Side-chain changes in a minibinder against a DUF3168 domain-containing protein

The target is a DUF3168 domain-containing protein from Enterobacterales.

Target sequence: MIEPELQSDLTRLTELPVYPLILPSSVLEGVTYQRISDAKFNSGLAATQLIEARFQISLILHDYKKALKLEGKICSAWESVQHGFIGHYPVQVVTRGALYQNAEELTENRKRYRITRDFIITYTEHLT

Starting binder sequence: SEEERRRQEAAIARVATYALRIKRGELSEEELREVKRKLREIIDRWKKEGYEEVYREAEKLIQ

Modelled complex:
Amino acid sequence: MIEPELQSDLTRLTELPVYPLILPSSVLEGVTYQRISDAKFNSGLAATQLIEARFQISLILHDYKKALKLEGKICSAWESVQHGFIGHYPVQVVTRGALYQNAEELTENRKRYRITRDFIITYTEHLT
Amino acid sequence: SEEERRRQEAAIARVATYALRIKRGELSEEELREVKRKLREIIDRWKKEGYEEVYREAEKLIQ
């Protein structure tokens, strides 16, 4: 599975806690990742399956400018991948997808920002 | 070694990707020639390094 390497690379790039789906309630700032969809194709080679998956990455911070900076850092690192790696996982291509932004008011004077970016990641897995 | 295994897995992943793009008809005639050239480079390296089971399957894909 690619998800452990996504988590590891997001941690390296952001220096924030990284969790699947949602931040634990005790974690106020962090990064989430989620596989939204995938398409799987048999390659015809060595029982290898090609996967084209859409991953949604959210940066959740109290500082909007910092969230934008970190989103840009992730985009710069991942968009350049062609027949390379995310962490130690072989990745064939990464395409940047849709951007969504939101804010929530925690208290009258404090907001938390969410910046969400989709990535379409093409990678492989072995059939068993 | 671990590095050799990772290198081999990456090469297999790349070849599998090319095979699927060919199968889907996603490549122009120019792109197809370049992809087949790259595939032949990888297959020749596999032959030289003795990865018989893998390169034989890959050769079928480029015919």

Every structure and binding outcome described here is a computational prediction, not a measurement.

1. What happens when binder Ala16 changes to Gln and Glu57 to Asp? Ala16, on helix 1, grazes target Ser43, Leu45, Thr48 and Thr124, while Glu57, on helix 3, hydrogen-bonds to the backbone of target Ala46. The design is predicted to bind worse than the start, which remains the incumbent. No reliable pose emerges. The shorter Asp may fail to reach that backbone, but the two effects are not separated.

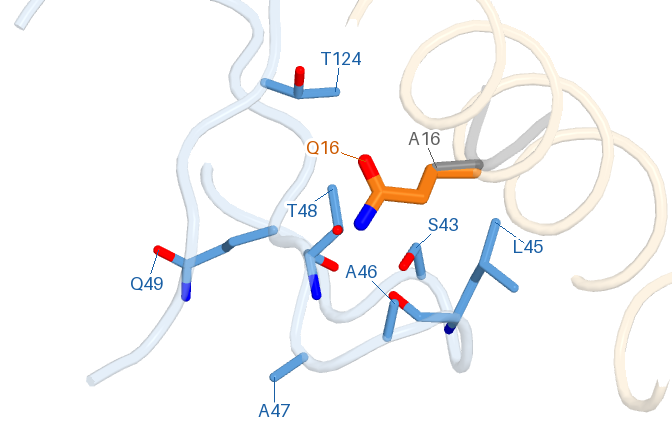
Ala16 to Gln, overlaid on the earlier pose, with the old side chain gray, the new one orange and target residues, including Ser43, Leu45 and Thr48, blue. Throughout, dashed lines are the polar contacts of just the one model drawn; the text goes by what most predictions agree on, which may be fewer bonds.

2. How does the binder respond to changing Arg6 to Met and Lys23 to Val, both on helix 1? Arg6 rests against target His88, and Lys23 has no steady partner. Predicted binding is about the same, and the incumbent stays. Met6 touches target Phe85 and His88, and Val23 brushes target Ser43. Elsewhere, new hydrogen bonds to target His126 and Gln92 may offset losses that include binder Arg24's salt bridge to target Glu52.

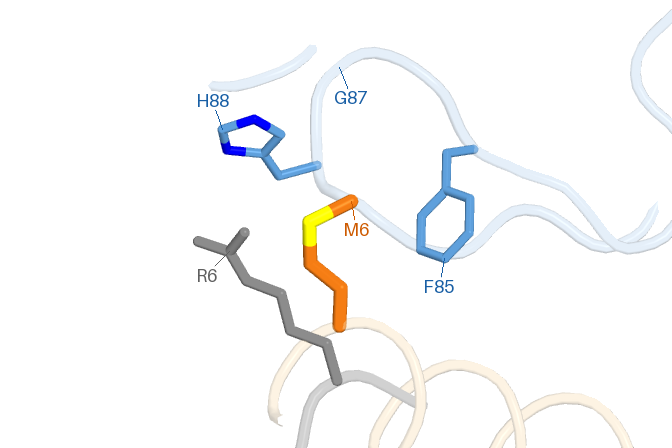
Arg6 to Met beside target Phe85, Gly87 and His88.

3. What follows from changing Ala13 to Trp and Glu57 to Val? Ala13, on helix 1, sits against target Thr124, and Glu57 bonds to the target backbone at Ala46. This pair is predicted to bind worse and is dropped. The binder cannot be placed with confidence. A bulky indole may not fit at position 13, and Val has no side-chain group for hydrogen bonding, so either could be responsible.

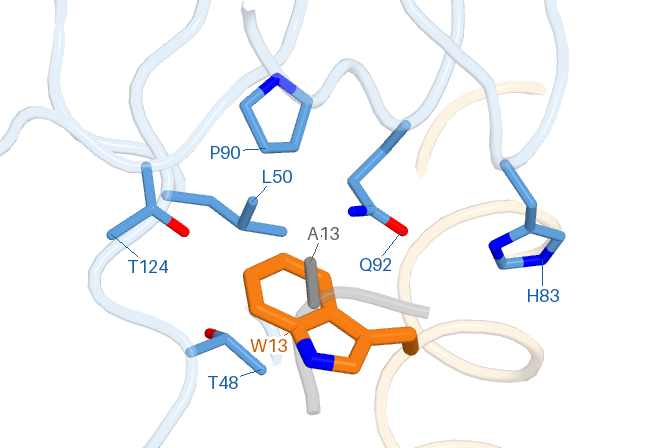
Ala13 to Trp among target Thr48, Leu50, Gln92 and Thr124.

4. How does a design with Leu20 changed to Ser and Glu57 to Phe fare? Leu20, on helix 1, lies against target Phe41 and Leu50, while Glu57 bonds to target Ala46. It is predicted to bind worse than the incumbent, and its pose is uncertain. Small, polar Ser would probably leave a hydrophobic patch uncovered, and Phe cannot supply the hydrogen bond of Glu.

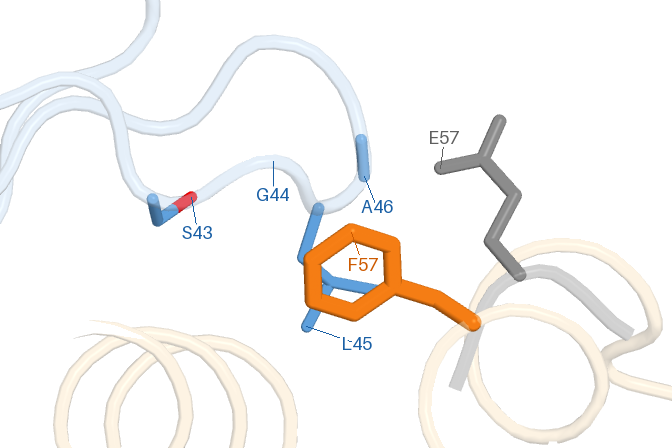
Glu57 to Phe, overlaid on the earlier pose, near target Ser43 through Ala46.

5. What if Ala16 changes to Leu and Thr17 to Val? Ala16 lightly touches target Ser43, Leu45, Thr48 and Thr124, and its helix neighbor Thr17 meets target Gln92. The binder is predicted to bind worse, so neither change is kept. There is no dependable structure to inspect, but added hydrocarbon may be a poor match for the target's nearby hydroxyl and amide groups.

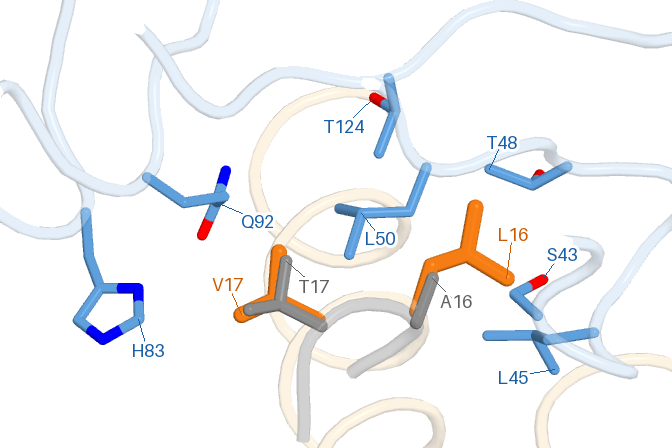
Ala16 to Leu and Thr17 to Val, overlaid on the earlier pose, near target Ser43, Thr48 and Gln92.

6. What comes of changing Ile12 to Trp and Glu57 to Ile? Ile12, on helix 1, skims target Leu45 and Thr48, and Glu57 bonds to target Ala46. Compared with the incumbent, the design is predicted to bind worse. Its placement is unresolved. The large ring may crowd the target loop, although losing the hydrogen-bonding group at position 57 could also explain the result.

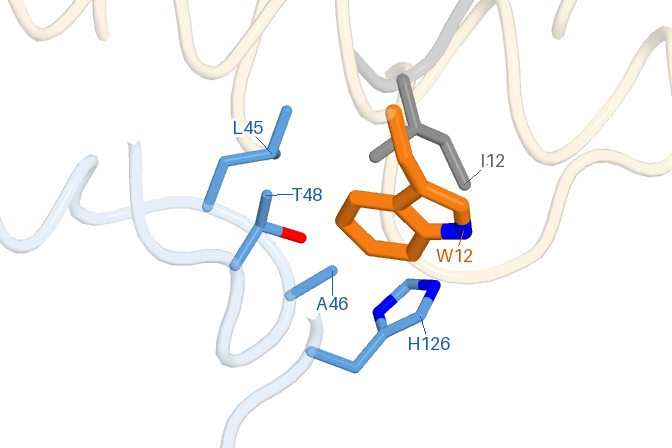
Ile12 to Trp, overlaid on the earlier pose, near target Leu45, Thr48 and His126.

7. What is the effect of changing Ala10 to Trp and Ala13 to Gly? On helix 1, Ala10 contacts target Phe85 and Pro90, and Ala13 contacts target Thr124. The design is predicted to bind better and becomes the incumbent. Trp10 spreads across target His83, Gly84, Pro90, Val91 and Gln92, and its backbone hydrogen-bonds to that Gln. Gly13 only grazes target Leu50 and Gln92. The pose shifts, bringing binder Glu9 against target Gln49, Thr124 and Leu127, while some contacts, including binder Arg6 with target His88, disappear. The indole probably buries more surface and Gly may make room for the shift, but neither can be credited alone.

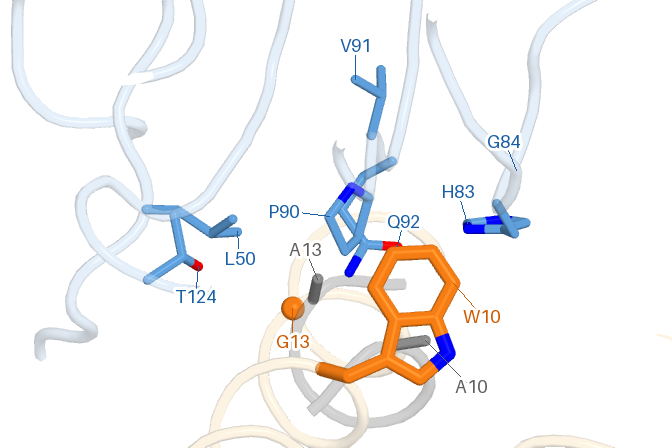
Ala10 to Trp and Ala13 to Gly with target His83, Pro90, Gln92 and Thr124.

8. With Trp10 and Gly13 in place, what does changing Arg21 to His and Glu57 to Phe do? Arg21, on helix 1, hydrogen-bonds to target Gln82, while Glu57 touches target Leu45 and bonds to Ala46. The result is predicted to bind far worse, with no trustworthy pose. His may be too short to reach the old partner and Phe lacks a polar group, so both hydrogen bonds could be lost.

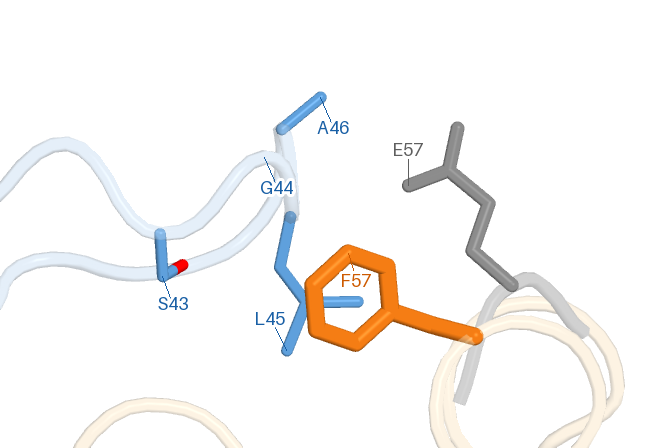
Glu57 to Phe beside target Ser43, Gly44, Leu45 and Ala46.

9. Where does changing Trp10 to Val and Arg14 to Ser lead? Trp10 covers the target patch around His83 and Pro90. Arg14, one turn along, touches target His83 and bonds through its backbone to target Gln92. The design is predicted to bind worse and is set aside. Val10 touches target His83, Phe85 and Pro90, and Ser14 adds hydrogen bonds to target His83 and Gln92. These apparently do not make up for the smaller footprint at position 10 and the loss of binder Glu9's packing.

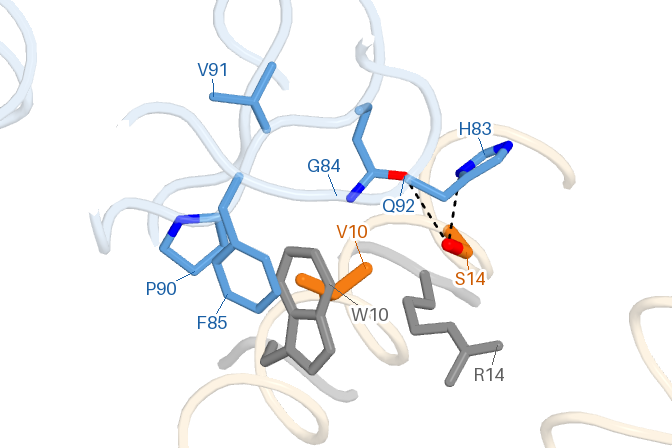
Trp10 to Val and Arg14 to Ser with target His83, Phe85, Pro90 and Gln92.

10. What happens on changing Arg6 to Ile and Ala58 to Trp? Arg6 now leans on target Leu127, and Ala58, on helix 3, just reaches target Leu45. This version is predicted to bind far worse than the incumbent. It yields no convincing complex. Trp may be too large for the space beside the target loop, though removing Arg6 could matter as well.

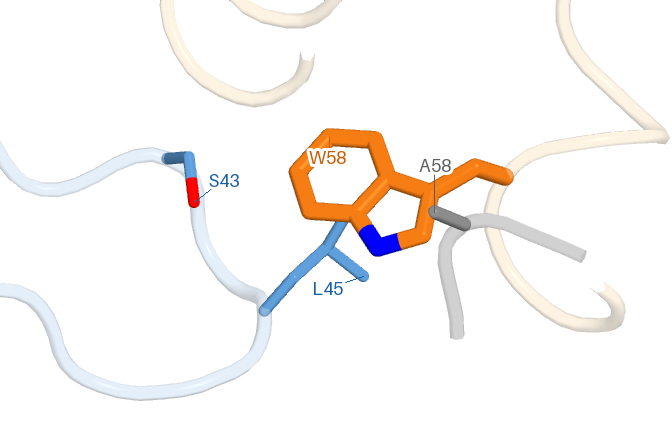
Ala58 to Trp near target Ser43 and Leu45.

11. What does the single change of Ala19 to Met do? Ala19, on helix 1, sits against target Leu45. With Met, the binder is predicted to bind far worse, and the change is discarded. No reliable contacts can be read. Met would suit a Leu partner chemically, so size is the likelier problem: there may be room for little more than a methyl group.

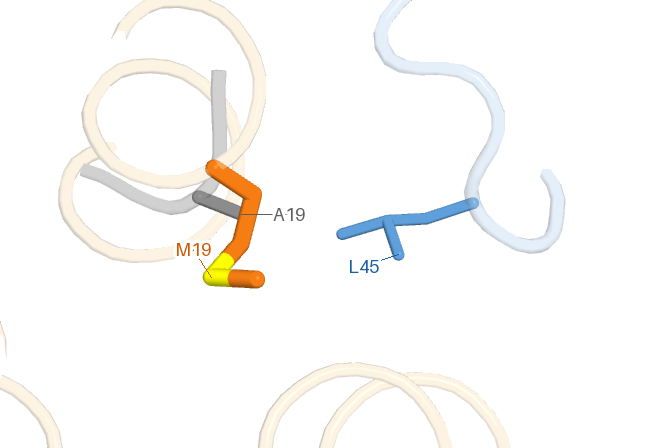
Ala19 to Met next to target Leu45.

12. How does the binder fare when Ala19 changes to Pro and Glu57 to Asp? Both original residues touch target Leu45, and Glu57 also bonds to target Ala46. It is predicted to bind far worse, and no pose is well supported. Pro lacks the backbone NH that a helix needs and may distort helix 1, while Asp shortens the reach toward the target loop.

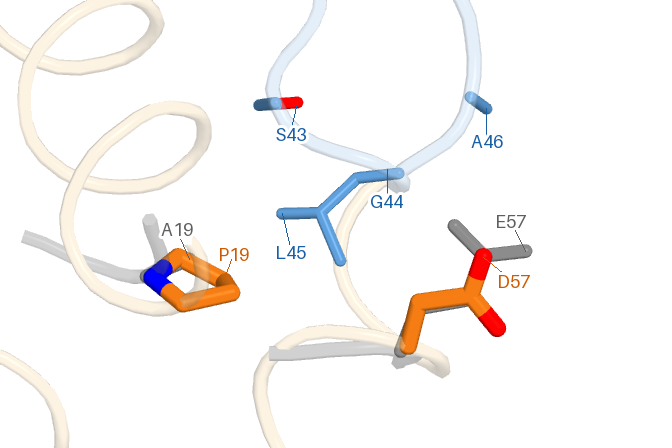
Ala19 to Pro and Glu57 to Asp, overlaid on the earlier pose, near target Ser43 through Ala46.

13. What if Ala16 changes to Gln on its own? In the incumbent, Ala16 contacts target Phe41. This design is predicted to bind better and takes over as incumbent. Gln16 nestles against target Phe41, Ser43, Thr48 and Leu50, hydrogen-bonding to the target's Ser43, Thr48 and Ala46 backbone. Its amide, both donor and acceptor, seems well matched to the loop's polar groups, outweighing contacts lost at target Gly84 and Gln92. The contrast with design 1 may reflect that design's Asp57 or its lack of Trp10 and Gly13.

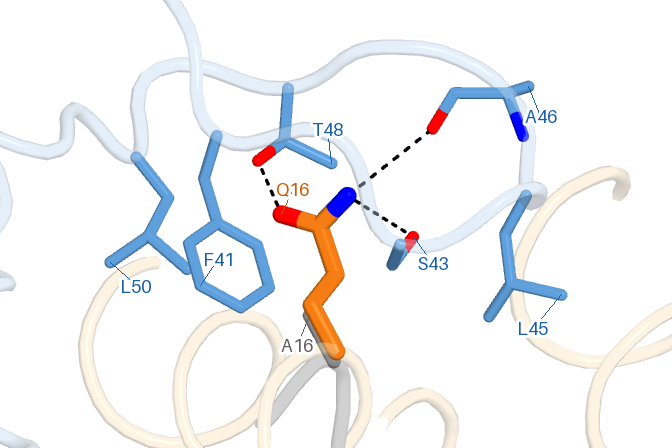
Ala16 to Gln among target Phe41, Ser43, Ala46, Thr48 and Leu50.

14. With Gln16 carried forward, what follows from changing Arg14 to Gln and Glu53 to Phe? Arg14 lies against target His83, and Glu53, on helix 3, brushes target Ala46. The pair is predicted to bind far worse, leaving the binder's position in doubt. Gln may cover the target His less well, or Phe may crowd the loop, but no contacts settle the matter.

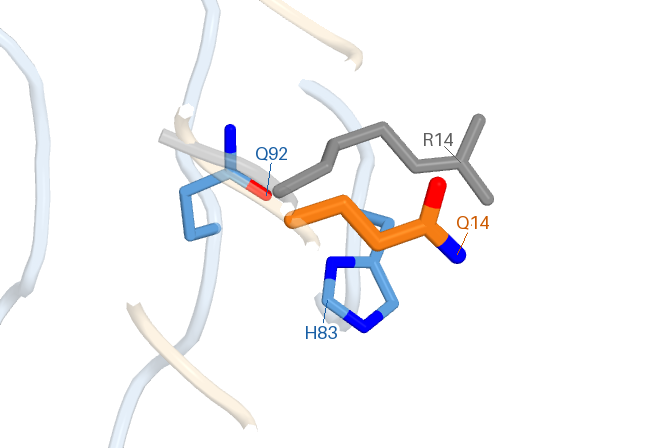
Arg14 to Gln beside target His83 and Gln92.

15. How does changing Trp10 to His affect the design? Trp10 contacts target His83, Pro90, Val91 and Gln92. The His variant is predicted to bind far worse, so Trp stays. No credible pose is found. Because this change stands alone, it shows that position 10 matters, probably because a smaller, more polar ring cannot replace the broad face of the indole.

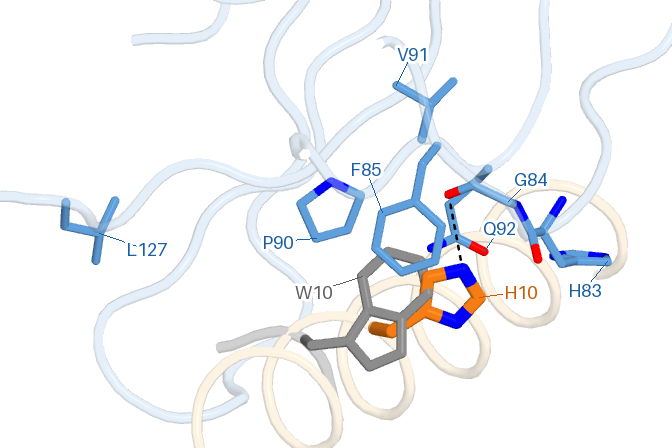
Trp10 to His with target His83, Pro90, Val91 and Gln92.

16. What results from changing Arg14 to Lys and Lys23 to Arg? Arg14 touches target His83, and Lys23 hydrogen-bonds to the backbone of target Ser43. The design is predicted to bind better, and both changes enter the incumbent. Lys14 keeps the contact with target His83, Arg23 only skims target Asn42, Ser43 and Gly44, and binder Thr17 loses touch with target Phe41. Both changes preserve positive charge, and the contacts do not explain the gain.

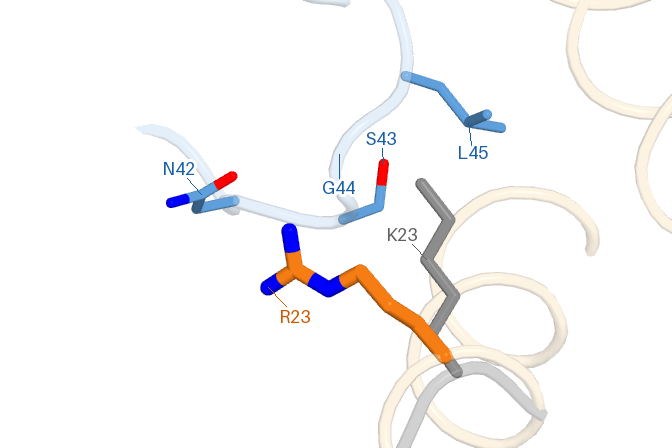
Lys23 to Arg near target Asn42, Ser43, Gly44 and Leu45.

17. What happens if Arg23 changes to Pro? Arg23 lies late in helix 1, in light contact with target Asn42, Ser43 and Gly44. The binder is predicted to bind far worse, and Arg is retained. The complex cannot be modelled with confidence. Since the old contacts are slight, disruption of the helix by Pro is a plausible cause.

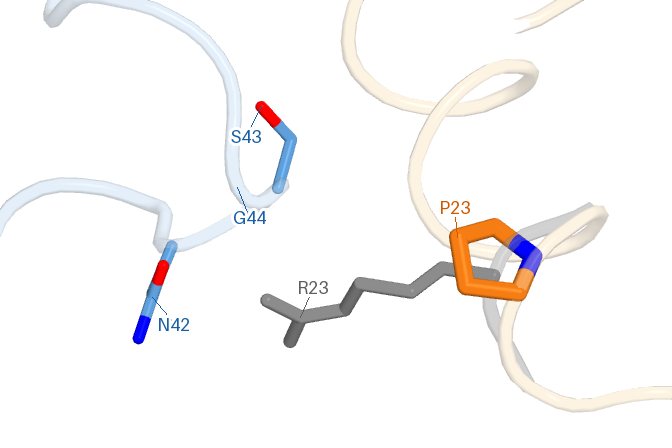
Arg23 to Pro, overlaid on the earlier pose, near target Asn42, Ser43 and Gly44.

18. What does changing Trp10 to Tyr do? Trp10 spans target His83, Gly84, Pro90, Val91 and Gln92. Tyr gives a design that is predicted to bind worse, and the incumbent holds. Tyr10 hydrogen-bonds to the target backbone at His83 and Gly84 and still lies against His83, Pro90 and Gln92, but its packing no longer extends to Gly84 or Val91. Broad coverage seems to count for more here than extra hydrogen bonds.

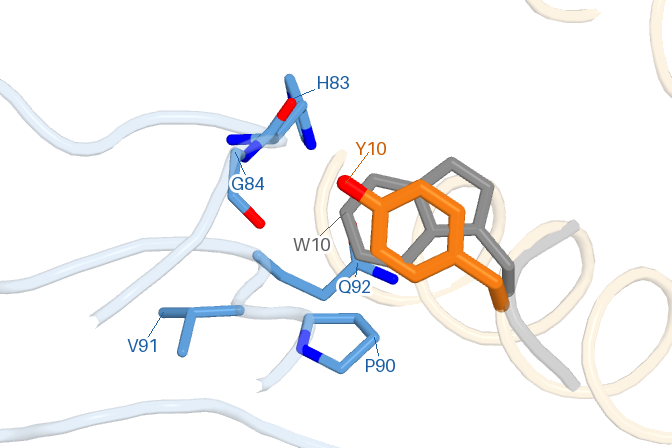
Trp10 to Tyr with target His83, Gly84, Pro90, Val91 and Gln92.

19. What comes of changing Lys14 to Arg and Arg23 to Val? Lys14 rests on target His83, and Arg23 grazes target Asn42 through Gly44. This combination is predicted to bind far worse and is not kept. Arg14 still touches target His83, while Val23 has no steady partner. Binder Gln16 loses its bond to target Ala46, and binder Leu20 leaves target Ser43. A long, basic residue at position 23 may help seat the helix against the loop in this pose, though Val23 comes with no net cost in design 2, and position 14 also changes here.

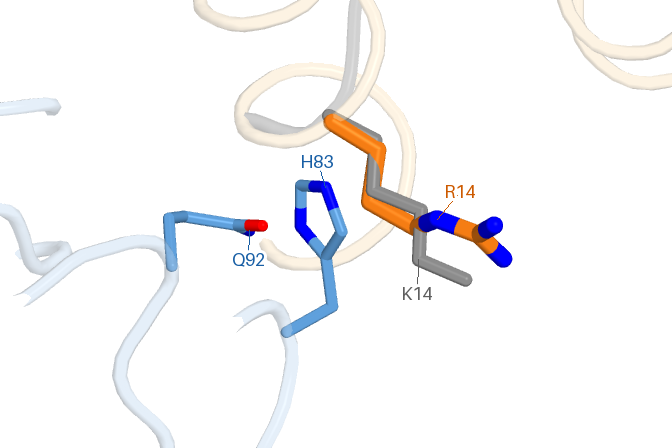
Lys14 to Arg beside target His83 and Gln92.

The best design overall is design 16, which is predicted to bind far better than the start and has a confidently modelled interface. It carries Ala10 to Trp, Ala13 to Gly, Arg14 to Lys, Ala16 to Gln and Lys23 to Arg.

Final binder sequence: SEEERRRQEWAIGKVQTYALRIRRGELSEEELREVKRKLREIIDRWKKEGYEEVYREAEKLIQ

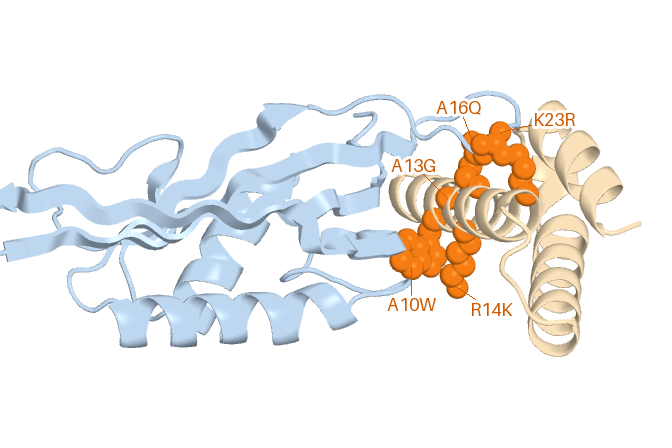
The final complex, with the target pale blue, the binder pale orange and the side chains that differ from the start as orange spheres.

The predictions favor a binder with two anchors on helix 1. Position 10 calls for a broad aromatic side chain over target His83, Gly84 and Pro90 through Gln92, where Trp outperforms Tyr and especially His. Position 16 suits Gln, which lies against target Phe41 and Leu50 while hydrogen-bonding to the target loop at Ser43, Ala46 and Thr48.

Around these anchors, the favored binder has small residues at positions 13 and 19 and the basic pair Lys14 and Arg23, although the separate contributions of Gly13, Lys14 and Arg23 are unknown. Binder Glu9, Ile12, Thr17, Tyr18 and Leu20 extend the contact face. From helix 3, Glu53, Val54 and Glu57 meet the target loop around Leu45 and Ala46, with Glu57 bonding to its backbone.

The predictions argue against smaller side chains at binder position 10, bulk at position 19 and Pro in helix 1. They also suggest keeping Glu57 and avoiding Trp at positions 12, 13 and 58, with less certainty, because those substitutions always come with a second change.